Designing a minibinder against the transcriptional regulator MraZ

The target is MraZ from Chloroflexota, possibly a single domain of it: MFLGEYEHTIDSKGRMAVPARFRVQLDRGAVIGKGMGACLSIYTMARWEEKSNELTAGKSSEELRDFERRIYPSASEVELDGQGRIVLPAKLRAYARLETEVTVVGVRDHIEIWNRGTWQAYQERLDAEGSGIPF

The starting design is: MEEVKKQYEKFKKILIRLGKSTDMLEEVMESDNPAEVLFLLAFRFFMDTDFEDEEDKKEVIEIINKLEELLQ

A model of the two together, with the target as the first chain:
């Protein structure tokens, strides 16, 4: 389970520290891909495999290859380094318009990485629309 | 194109039923390749969602599979 909001930075080599509370859950590897919205999503390897297996159950070999060609080029396996950082692929950083300052958000079953300004604008829009958060 | 619109409406109803925003769907049918855009959105939604109702999950999987078939 991933909870909380953390302000982090991306270094000159495209690396970002994963919040310490999240690192143990990523020990066996993780998958990063494009998220719902202008963000990146990080899944545990177990979640990626479970969800992907549900989608591919019963596919022929040809159907599976076609599915893989549509999905996997935009996804990347990542691992924590000895300092708890992951490398964010440049194509994914461009997709989410990530700059030096980012917000890392736990969204229960996955992690999201947002451009700091984009995340602030999104939260301001939710507040203006009355998104149902009681406080 | 009629089948893509059918899948679009099904996905939109699921999002509304689950209390999710439909903002990302507003320009899908006007895009250069609505089936591909919708497929990728439904895939990301599936990956990002823990479904409480197995029927909702089955519906999203069916939408993804139908759209993939149309992309063949």
């Amino acid at each position: 389970m991933f909870l909380g909001e953390y302000e982090h930075t991306i270094d000159s080599k495209g690396r970002m520290a994963v919040p310490a509370r999240f690192r143990v859950q990523l020990d066996r590897g993780a998958v990063i891909g494009k998220g719902m919205g202008a963000c990146l999503s990080i899944y545990t390897m177990a979640r990626w495999e479970e969800k992907s297996n549900e989608l591919t159950a019963g596919k022929s070999s040809e159907e599976l290859r076609d599915f893989e060609r549509r999905i996997y080029p935009s996804a990347s396996e990542v691992e924590l380094d000895g300092q708890g950082r992951i490398v964010l692929p440049a194509k994914l950083r461009a997709y989410a318009r990530l700059e030096t300052e980012v917000t890392v958000v736990g969204v229960r079953d996955h992690i999201e990485i947002w451009n700091r300004g984009t995340w602030q604008a999104y939260q301001e829009r939710l507040d203006a629309e009355g998104s149902g958060i009681p406080f | 194109m009629e089948e893509v619109k059918k899948q679009y409406e099904k996905f939109k109803k699921i999002l509304i039923r689950l209390g999710k925003s439909t903002d990302m769907l507003e320009e899908v049918m006007e895009s250069d390749n609505p089936a591909e855009v919708l497929f990728l959105l439904a895939f990301r939604f599936f990956m990002d969602t823990d479904f409480e109702d197995e029927e909702d999950k089955k519906e999203v999987i069916e939408i993804i599979n139908k759209l993939e078939e149309l992309l063949q």

All structures and binding effects described here come from computation rather than measurement.

(1) The first mutant swaps E68->K and Q72->H in the binder and is predicted to bind worse than its parent, the starting design. In helix 3, E68 forms a salt bridge with target K59 and a hydrogen bond to the backbone of target F67. Lysine keeps only the packing against F67 and brings positive charge to a basic patch, which probably explains the decline. Position 72 merely grazes the target with either side chain.

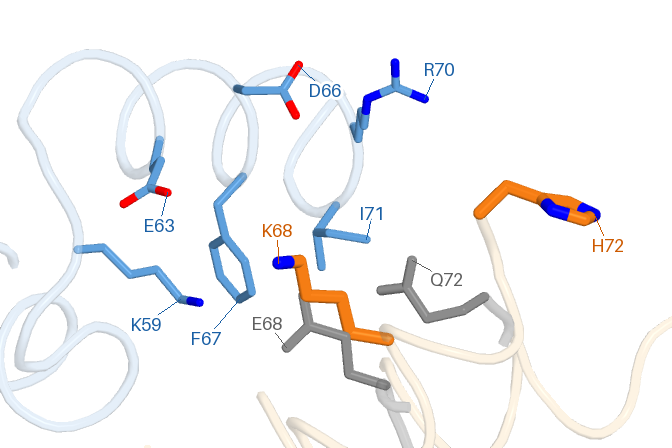
E68->K and Q72->H near target K59, F67 and R70, with old side chains in gray, new ones in orange and target residues in blue. The close-ups each come from a single predicted structure, whose polar contacts are dashed; a bond that most other predictions lack is treated as absent in the text.

(2) Swapping F43->M and F45->A in helix 2 is predicted to impair binding. F43 lies against a hydrophobic patch of target W48, L55, F67 and I71, and methionine reaches all of these except W48. Alanine still touches target M36, though with much less surface to offer. Losing either ring could loosen the fit, and the parent stays.

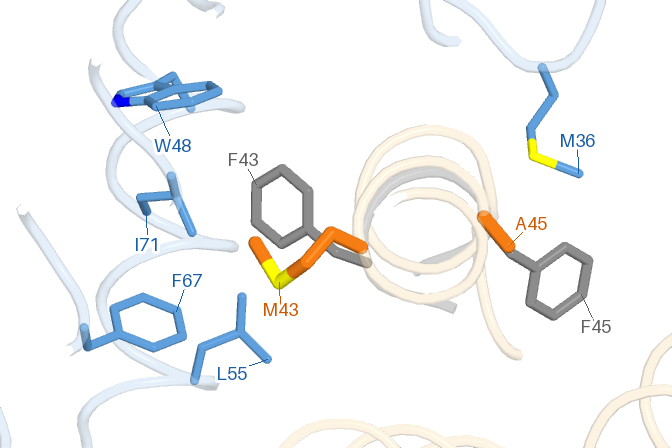
F43->M and F45->A with target M36, W48, L55, F67 and I71.

(3) The pair F51->Y and N65->F is predicted to be harmless, with no gain that would displace the parent. Loop position 51 only brushes target K51 either way. In helix 3, F65 exchanges a hydrogen bond to target K59 for packing against L55, K59, L64 and F67, while the binder's F43 loses touch with target W48. These gains and losses may cancel.

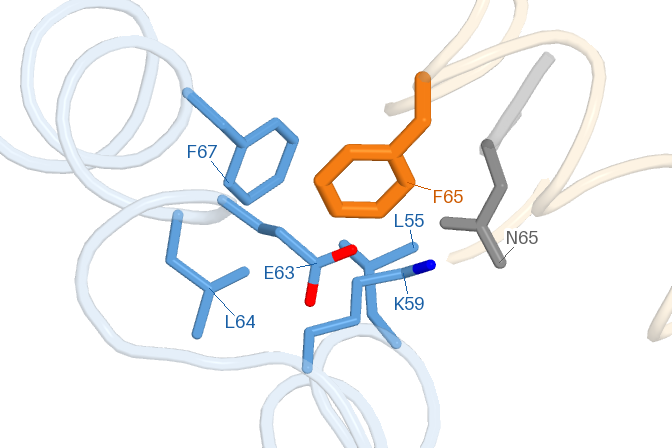
N65->F beside target L55, K59, L64 and F67.

(4) With I64->V and E68->D, both in helix 3, predicted affinity increases, and this mutant becomes the parent. Valine preserves the contact with target L55. The shorter aspartate gives up the hydrogen bond to the F67 backbone but forms salt bridges with both target K59 and R70, where glutamate reached only K59. One carboxylate serving two positive charges is a plausible source of the gain, although neither swap is tested alone.

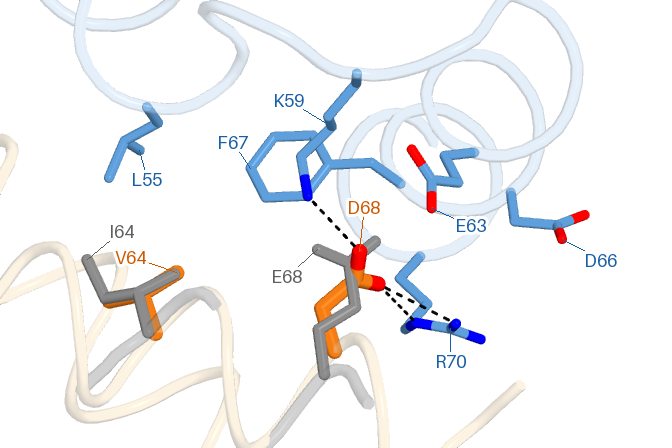
E68->D and I64->V with target L55, K59, F67 and R70.

(5) A mutant carrying L40->F, L41->F, K57->D and L71->Q is predicted to bind worse and is dropped. In helix 2, F40 settles against target R70 and I71, which leucine only skimmed, while F41 remains marginal. In helix 3, Q71 still lies against R70. The likeliest liability is position 57, where a salt bridge with target E54 gives way to two neighboring negative charges.

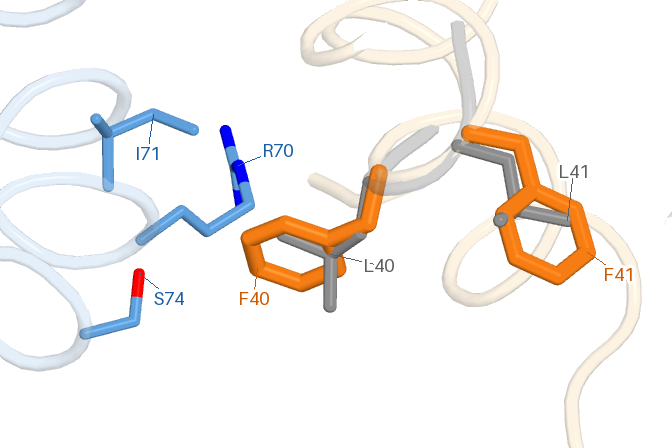
L40->F and L41->F with target R70, I71 and S74.

(6) Predicted affinity is essentially unchanged by F11->L, L40->M and R44->T, so the parent remains. Position 11, in helix 1, loses a faint contact with target M36, and M40 gains packing on target I71. Threonine at 44 removes a positive charge from beside target K34 and rests on the G35 and M36 loop. These favorable-looking changes bring no evident net benefit.

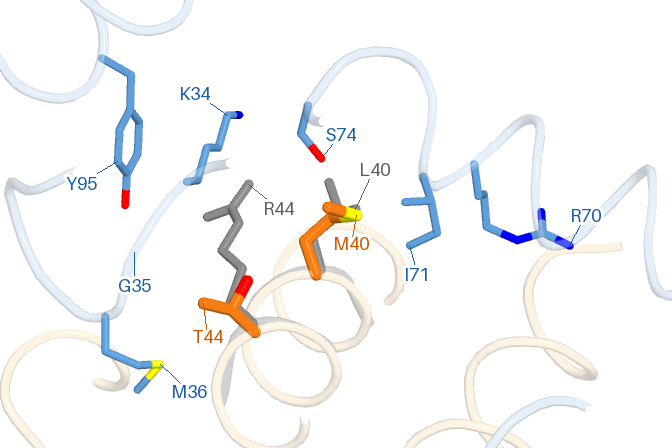
R44->T and L40->M near target K34, G35, M36 and I71.

(7) The combination of L40->K and D48->Y is predicted to be highly damaging. D48, in helix 2, hydrogen-bonds to target S41, Y43 and the backbone of M36. Tyrosine packs in the same area and bonds to the target's K34 backbone, but loses all three original bonds, suggesting that the site needs a compact polar group. K40 scarcely meets the target, though its charge near R70 may add to the cost.

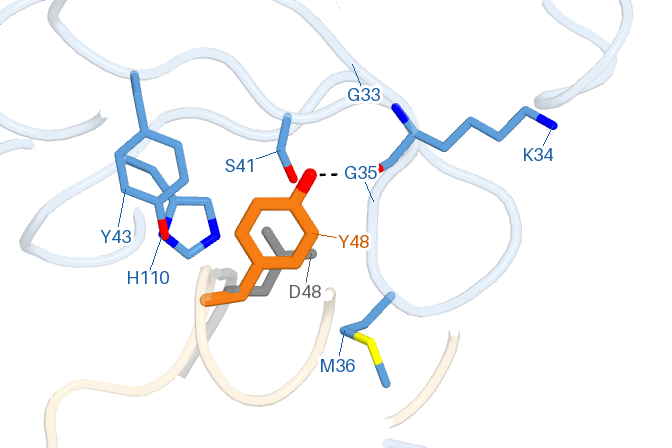
D48->Y among target K34, G35, M36, S41, Y43 and H110.

(8) Two loop swaps, F51->M and Q72->L, are predicted to be harmful and are not kept. Position 51 loses its weak contact with target K51, and leucine at 72 lies against target D66 as glutamine did. Such small contact changes do not explain the result.

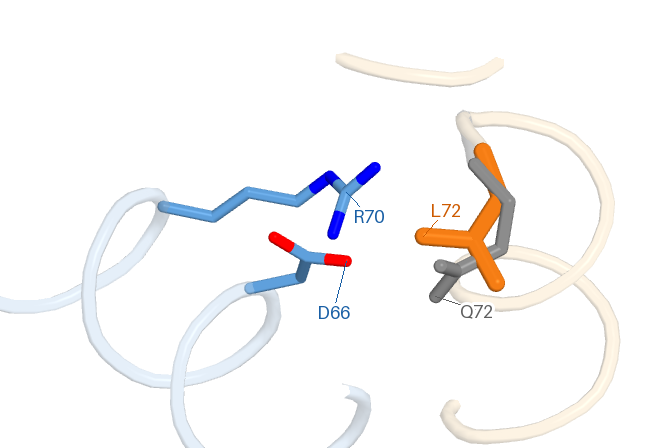
Q72->L beside target D66 and R70.

(9) When F45->V is combined with M47->Y in helix 2, predicted affinity decreases sharply. M47 nestles among target Y43, W48 and K51. Tyrosine extends further, to S52 and L55, and hydrogen-bonds to S52, yet the binder's neighboring D48 loses its hold on target S41 and its packing on M36. The ring may be too bulky, gaining contacts at its neighbor's expense. Valine still touches M36, but its smaller surface could also contribute.

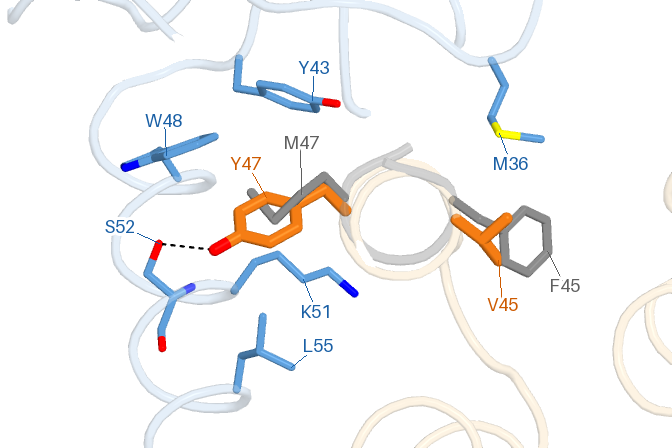
M47->Y and F45->V with target M36, Y43, W48, K51 and S52.

(10) The swaps L40->E and F43->W are predicted to be tolerated, leaving the parent in place. Glutamate turns a marginal position into a salt bridge with target K34. Tryptophan keeps target W48 and I71 but loses L55 and F67, so the new charge pair may be offsetting poorer coverage of the hydrophobic patch.

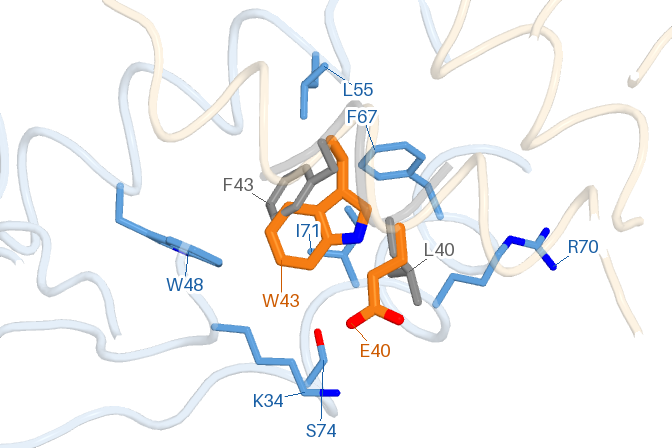
F43->W and L40->E with target K34, W48, L55, F67 and I71.

(11) With R44->M and D68->N, the binder is predicted to bind worse than the parent. Methionine removes the repulsion with target K34 and packs along K34, G35 and M36. Asparagine has nearly the shape of aspartate and hydrogen-bonds to target R70, but loses the salt bridges with both K59 and R70. This suggests that position 68 needs the charge itself.

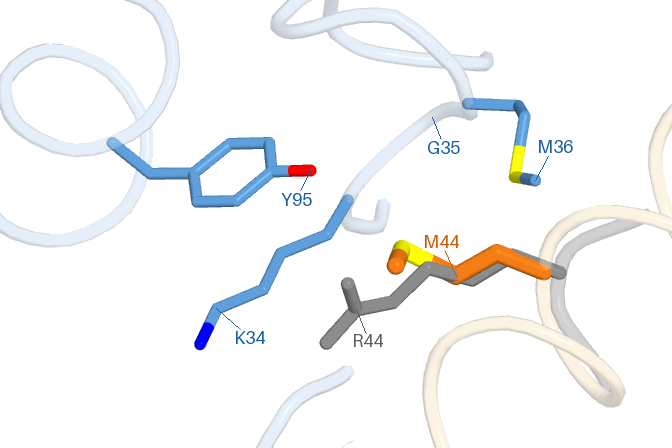
R44->M beside target K34, G35 and M36.

(12) Together, M24->G, N65->Q, D68->S and Q72->N are predicted to impair binding. Glycine in the loop abandons target M36 and G37, Q65 loses the hydrogen bond to target K59, and N72 still rests on target D66. Serine at 68 forfeits both salt bridges. The binder's E69 now pairs with K59, but apparently cannot make up for these losses.

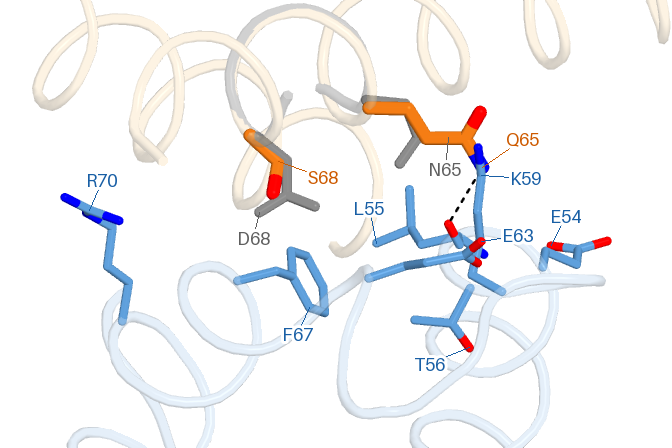
N65->Q and D68->S near target L55, K59, F67 and R70.

(13) The set M24->D, E36->Y, R44->T and F46->H is predicted to improve binding and is carried forward as the parent. D24 keeps the loop against target M36 and adds a hydrogen bond to the G37 backbone. In helix 2, Y36 brings a previously unengaged position onto target R70, packing against it and bonding to its backbone. H46 retains phenylalanine's packing on target K51, E54 and L55 while adding hydrogen bonds to E54 and the K51 backbone. T44 again removes the charge beside target K34. Since it also appears in the neutral sixth mutant, the new hydrogen bonds are the likelier cause, though their shares cannot be separated.

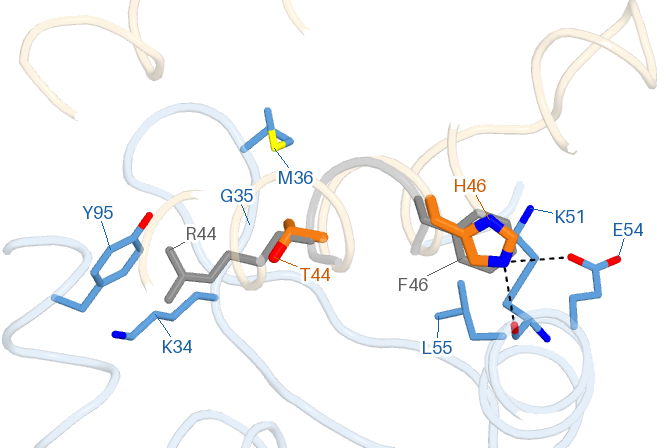
F46->H and R44->T with target K34, G35, M36, K51, E54 and L55.

(14) Adding L41->V, E54->P and Q72->S is predicted to be advantageous, and all three pass to the new parent. Valine packs on target M36, which leucine only grazed, and the binder's D23 regains a salt bridge with target R125. S72 remains peripheral. The binder's position 54 makes no lasting contact before or after, so any effect of proline is presumably indirect, perhaps through stiffening the start of helix 3.

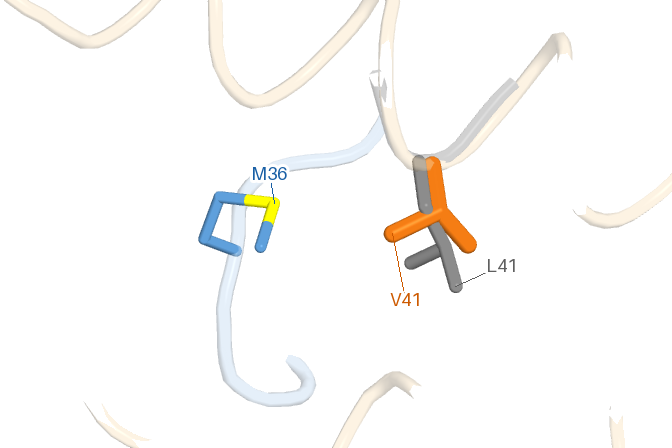
L41->V beside target M36.

(15) The mutant with M47->D and I61->N is predicted to bind far worse, and no reliable bound arrangement emerges for it. In the parent, M47 sits among target Y43, W48 and K51, and I61 in helix 3 covers target E54 and L55. Replacing both hydrophobic side chains with short polar ones probably removes essential packing, and aspartate would be costly to bury beside aromatic rings.

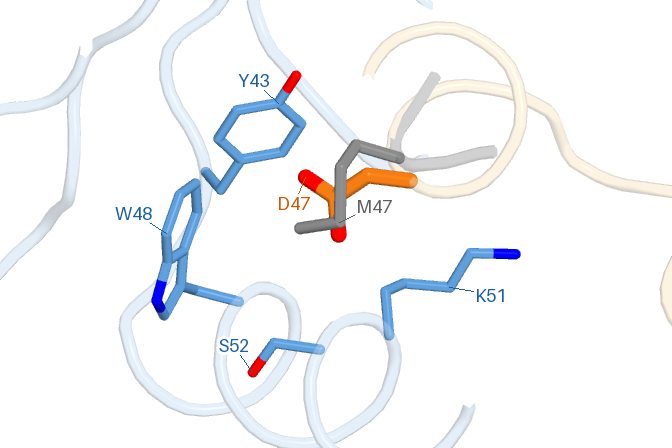
M47->D, overlaid on the parent's pose, with target Y43, W48, K51 and S52.

(16) Predicted affinity decreases steeply with F39->I, D50->Q and D68->W. In helix 2, F39 spans target F67, R70 and I71, whereas isoleucine reaches only I71. Glutamine in the loop trades the salt bridge with target R47 for hydrogen bonds to R108 and D109. Tryptophan lies across target D66, F67 and R70 but cannot pair with the charges of K59 and R70. The new contacts seem a poor substitute for three salt bridges.

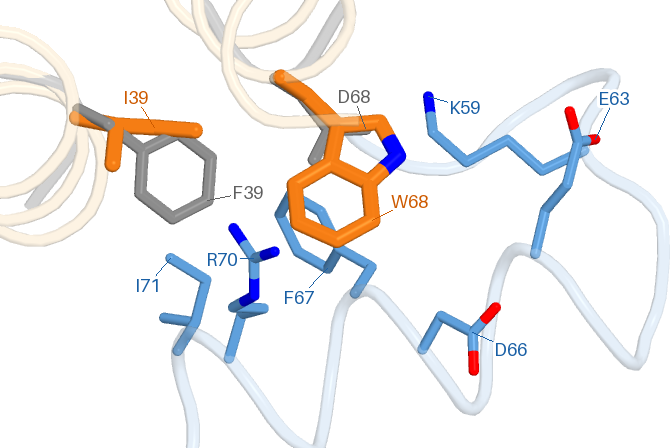
D68->W and F39->I with target K59, D66, F67, R70 and I71.

(17) Reverting H46->F while swapping D48->F is predicted to be severely harmful. F46 keeps its packing but loses the hydrogen bonds that histidine added. F48 lies against target S41, Y43 and H110 with none of aspartate's hydrogen bonds. Because earlier parents accommodate F46, and the other mutant with an aromatic residue at 48 also fares very poorly, position 48 is the stronger suspect.

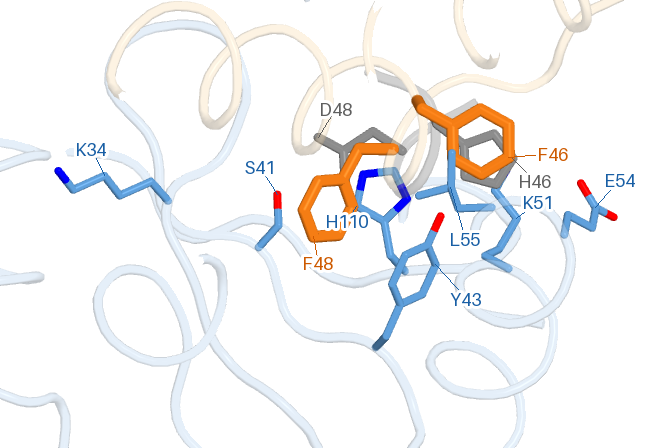
D48->F and H46->F with target S41, Y43, K51, E54 and H110.

(18) Four swaps in helix 2, L40->I, F43->Y, F45->G and D48->E, are predicted to impair binding. I40 stays marginal, the tyrosine at 43 loses target W48, and glycine gives up most of the contact with target M36 while probably weakening the helix. Glutamate keeps the hydrogen bonds to target S41 and the M36 backbone but misses Y43. Retaining the carboxylate may be why the decline is milder than with an aromatic residue at 48.

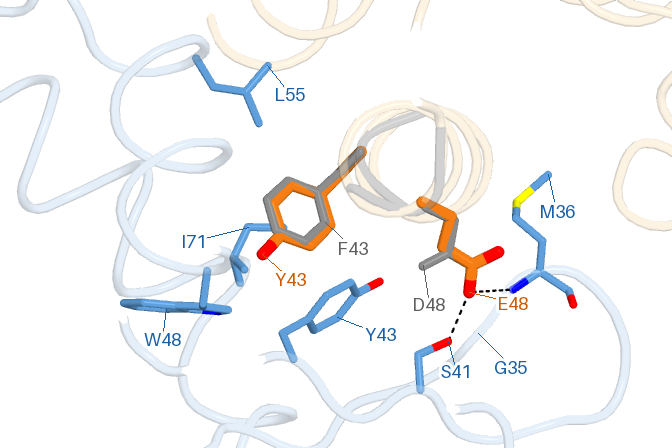
D48->E and F43->Y with target M36, S41, Y43, W48 and L55.

(19) With D50->K and L71->R, the mutant is predicted to bind much worse. Lysine breaks the salt bridge with target R47 and sits near target R108. Arginine still packs on target R70 but loses the backbone hydrogen bond and sets one positive charge against another. Repulsion at both sites is the probable explanation.

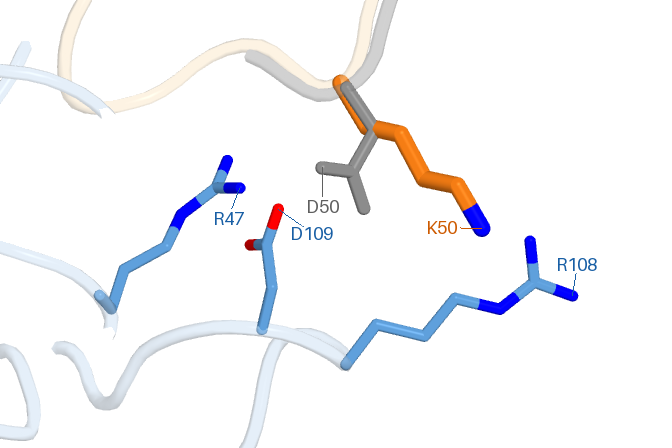
D50->K near target R47, R108 and D109.

The best design overall is the fourteenth mutant, which accumulates M24->D, E36->Y, L41->V, R44->T, F46->H, E54->P, I64->V, E68->D and Q72->S. It is predicted to bind far better than the starting design, with a confidently modelled interface.

Its sequence is: MEEVKKQYEKFKKILIRLGKSTDDLEEVMESDNPAYVLFLVAFTFHMDTDFEDPEDKKEVIEIVNKLDELLS

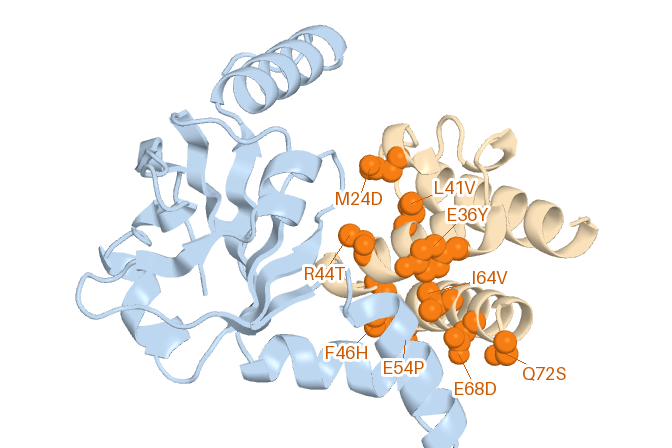
The final complex, with the target in pale blue, the binder in pale orange and side chains that differ from the start as orange spheres.

The predictions favor a hydrophobic center on helix 2, although every swap comes with others and the preferences at single positions are therefore inferred. Binder F39 and F43 cover the target patch of W48, L55, F67 and I71, supported by I61 and V64 on L55. Flexible, nonpolar M47 fits among target Y43, W48 and K51, while V41, T44 and F45 lie against target M36. Mutants that shrink F39 or F45, or put tyrosine or aspartate at 47, are all predicted to bind worse.

Around this center, the predictions favor well-placed polar groups: aspartate at 48 for target S41, Y43 and the M36 backbone, at 50 for R47, and at 68 for K59 and R70. Binder K57 and H46 complement target E54, while D24 and Y36 hydrogen-bond to the target's backbone. Positions 40 and 44 appear to allow some variation. The changes to avoid are an aromatic ring at 48, loss of the negative charge at 50 or 68, an acid at 57, and positive charges facing the target's K59, R70 or R108.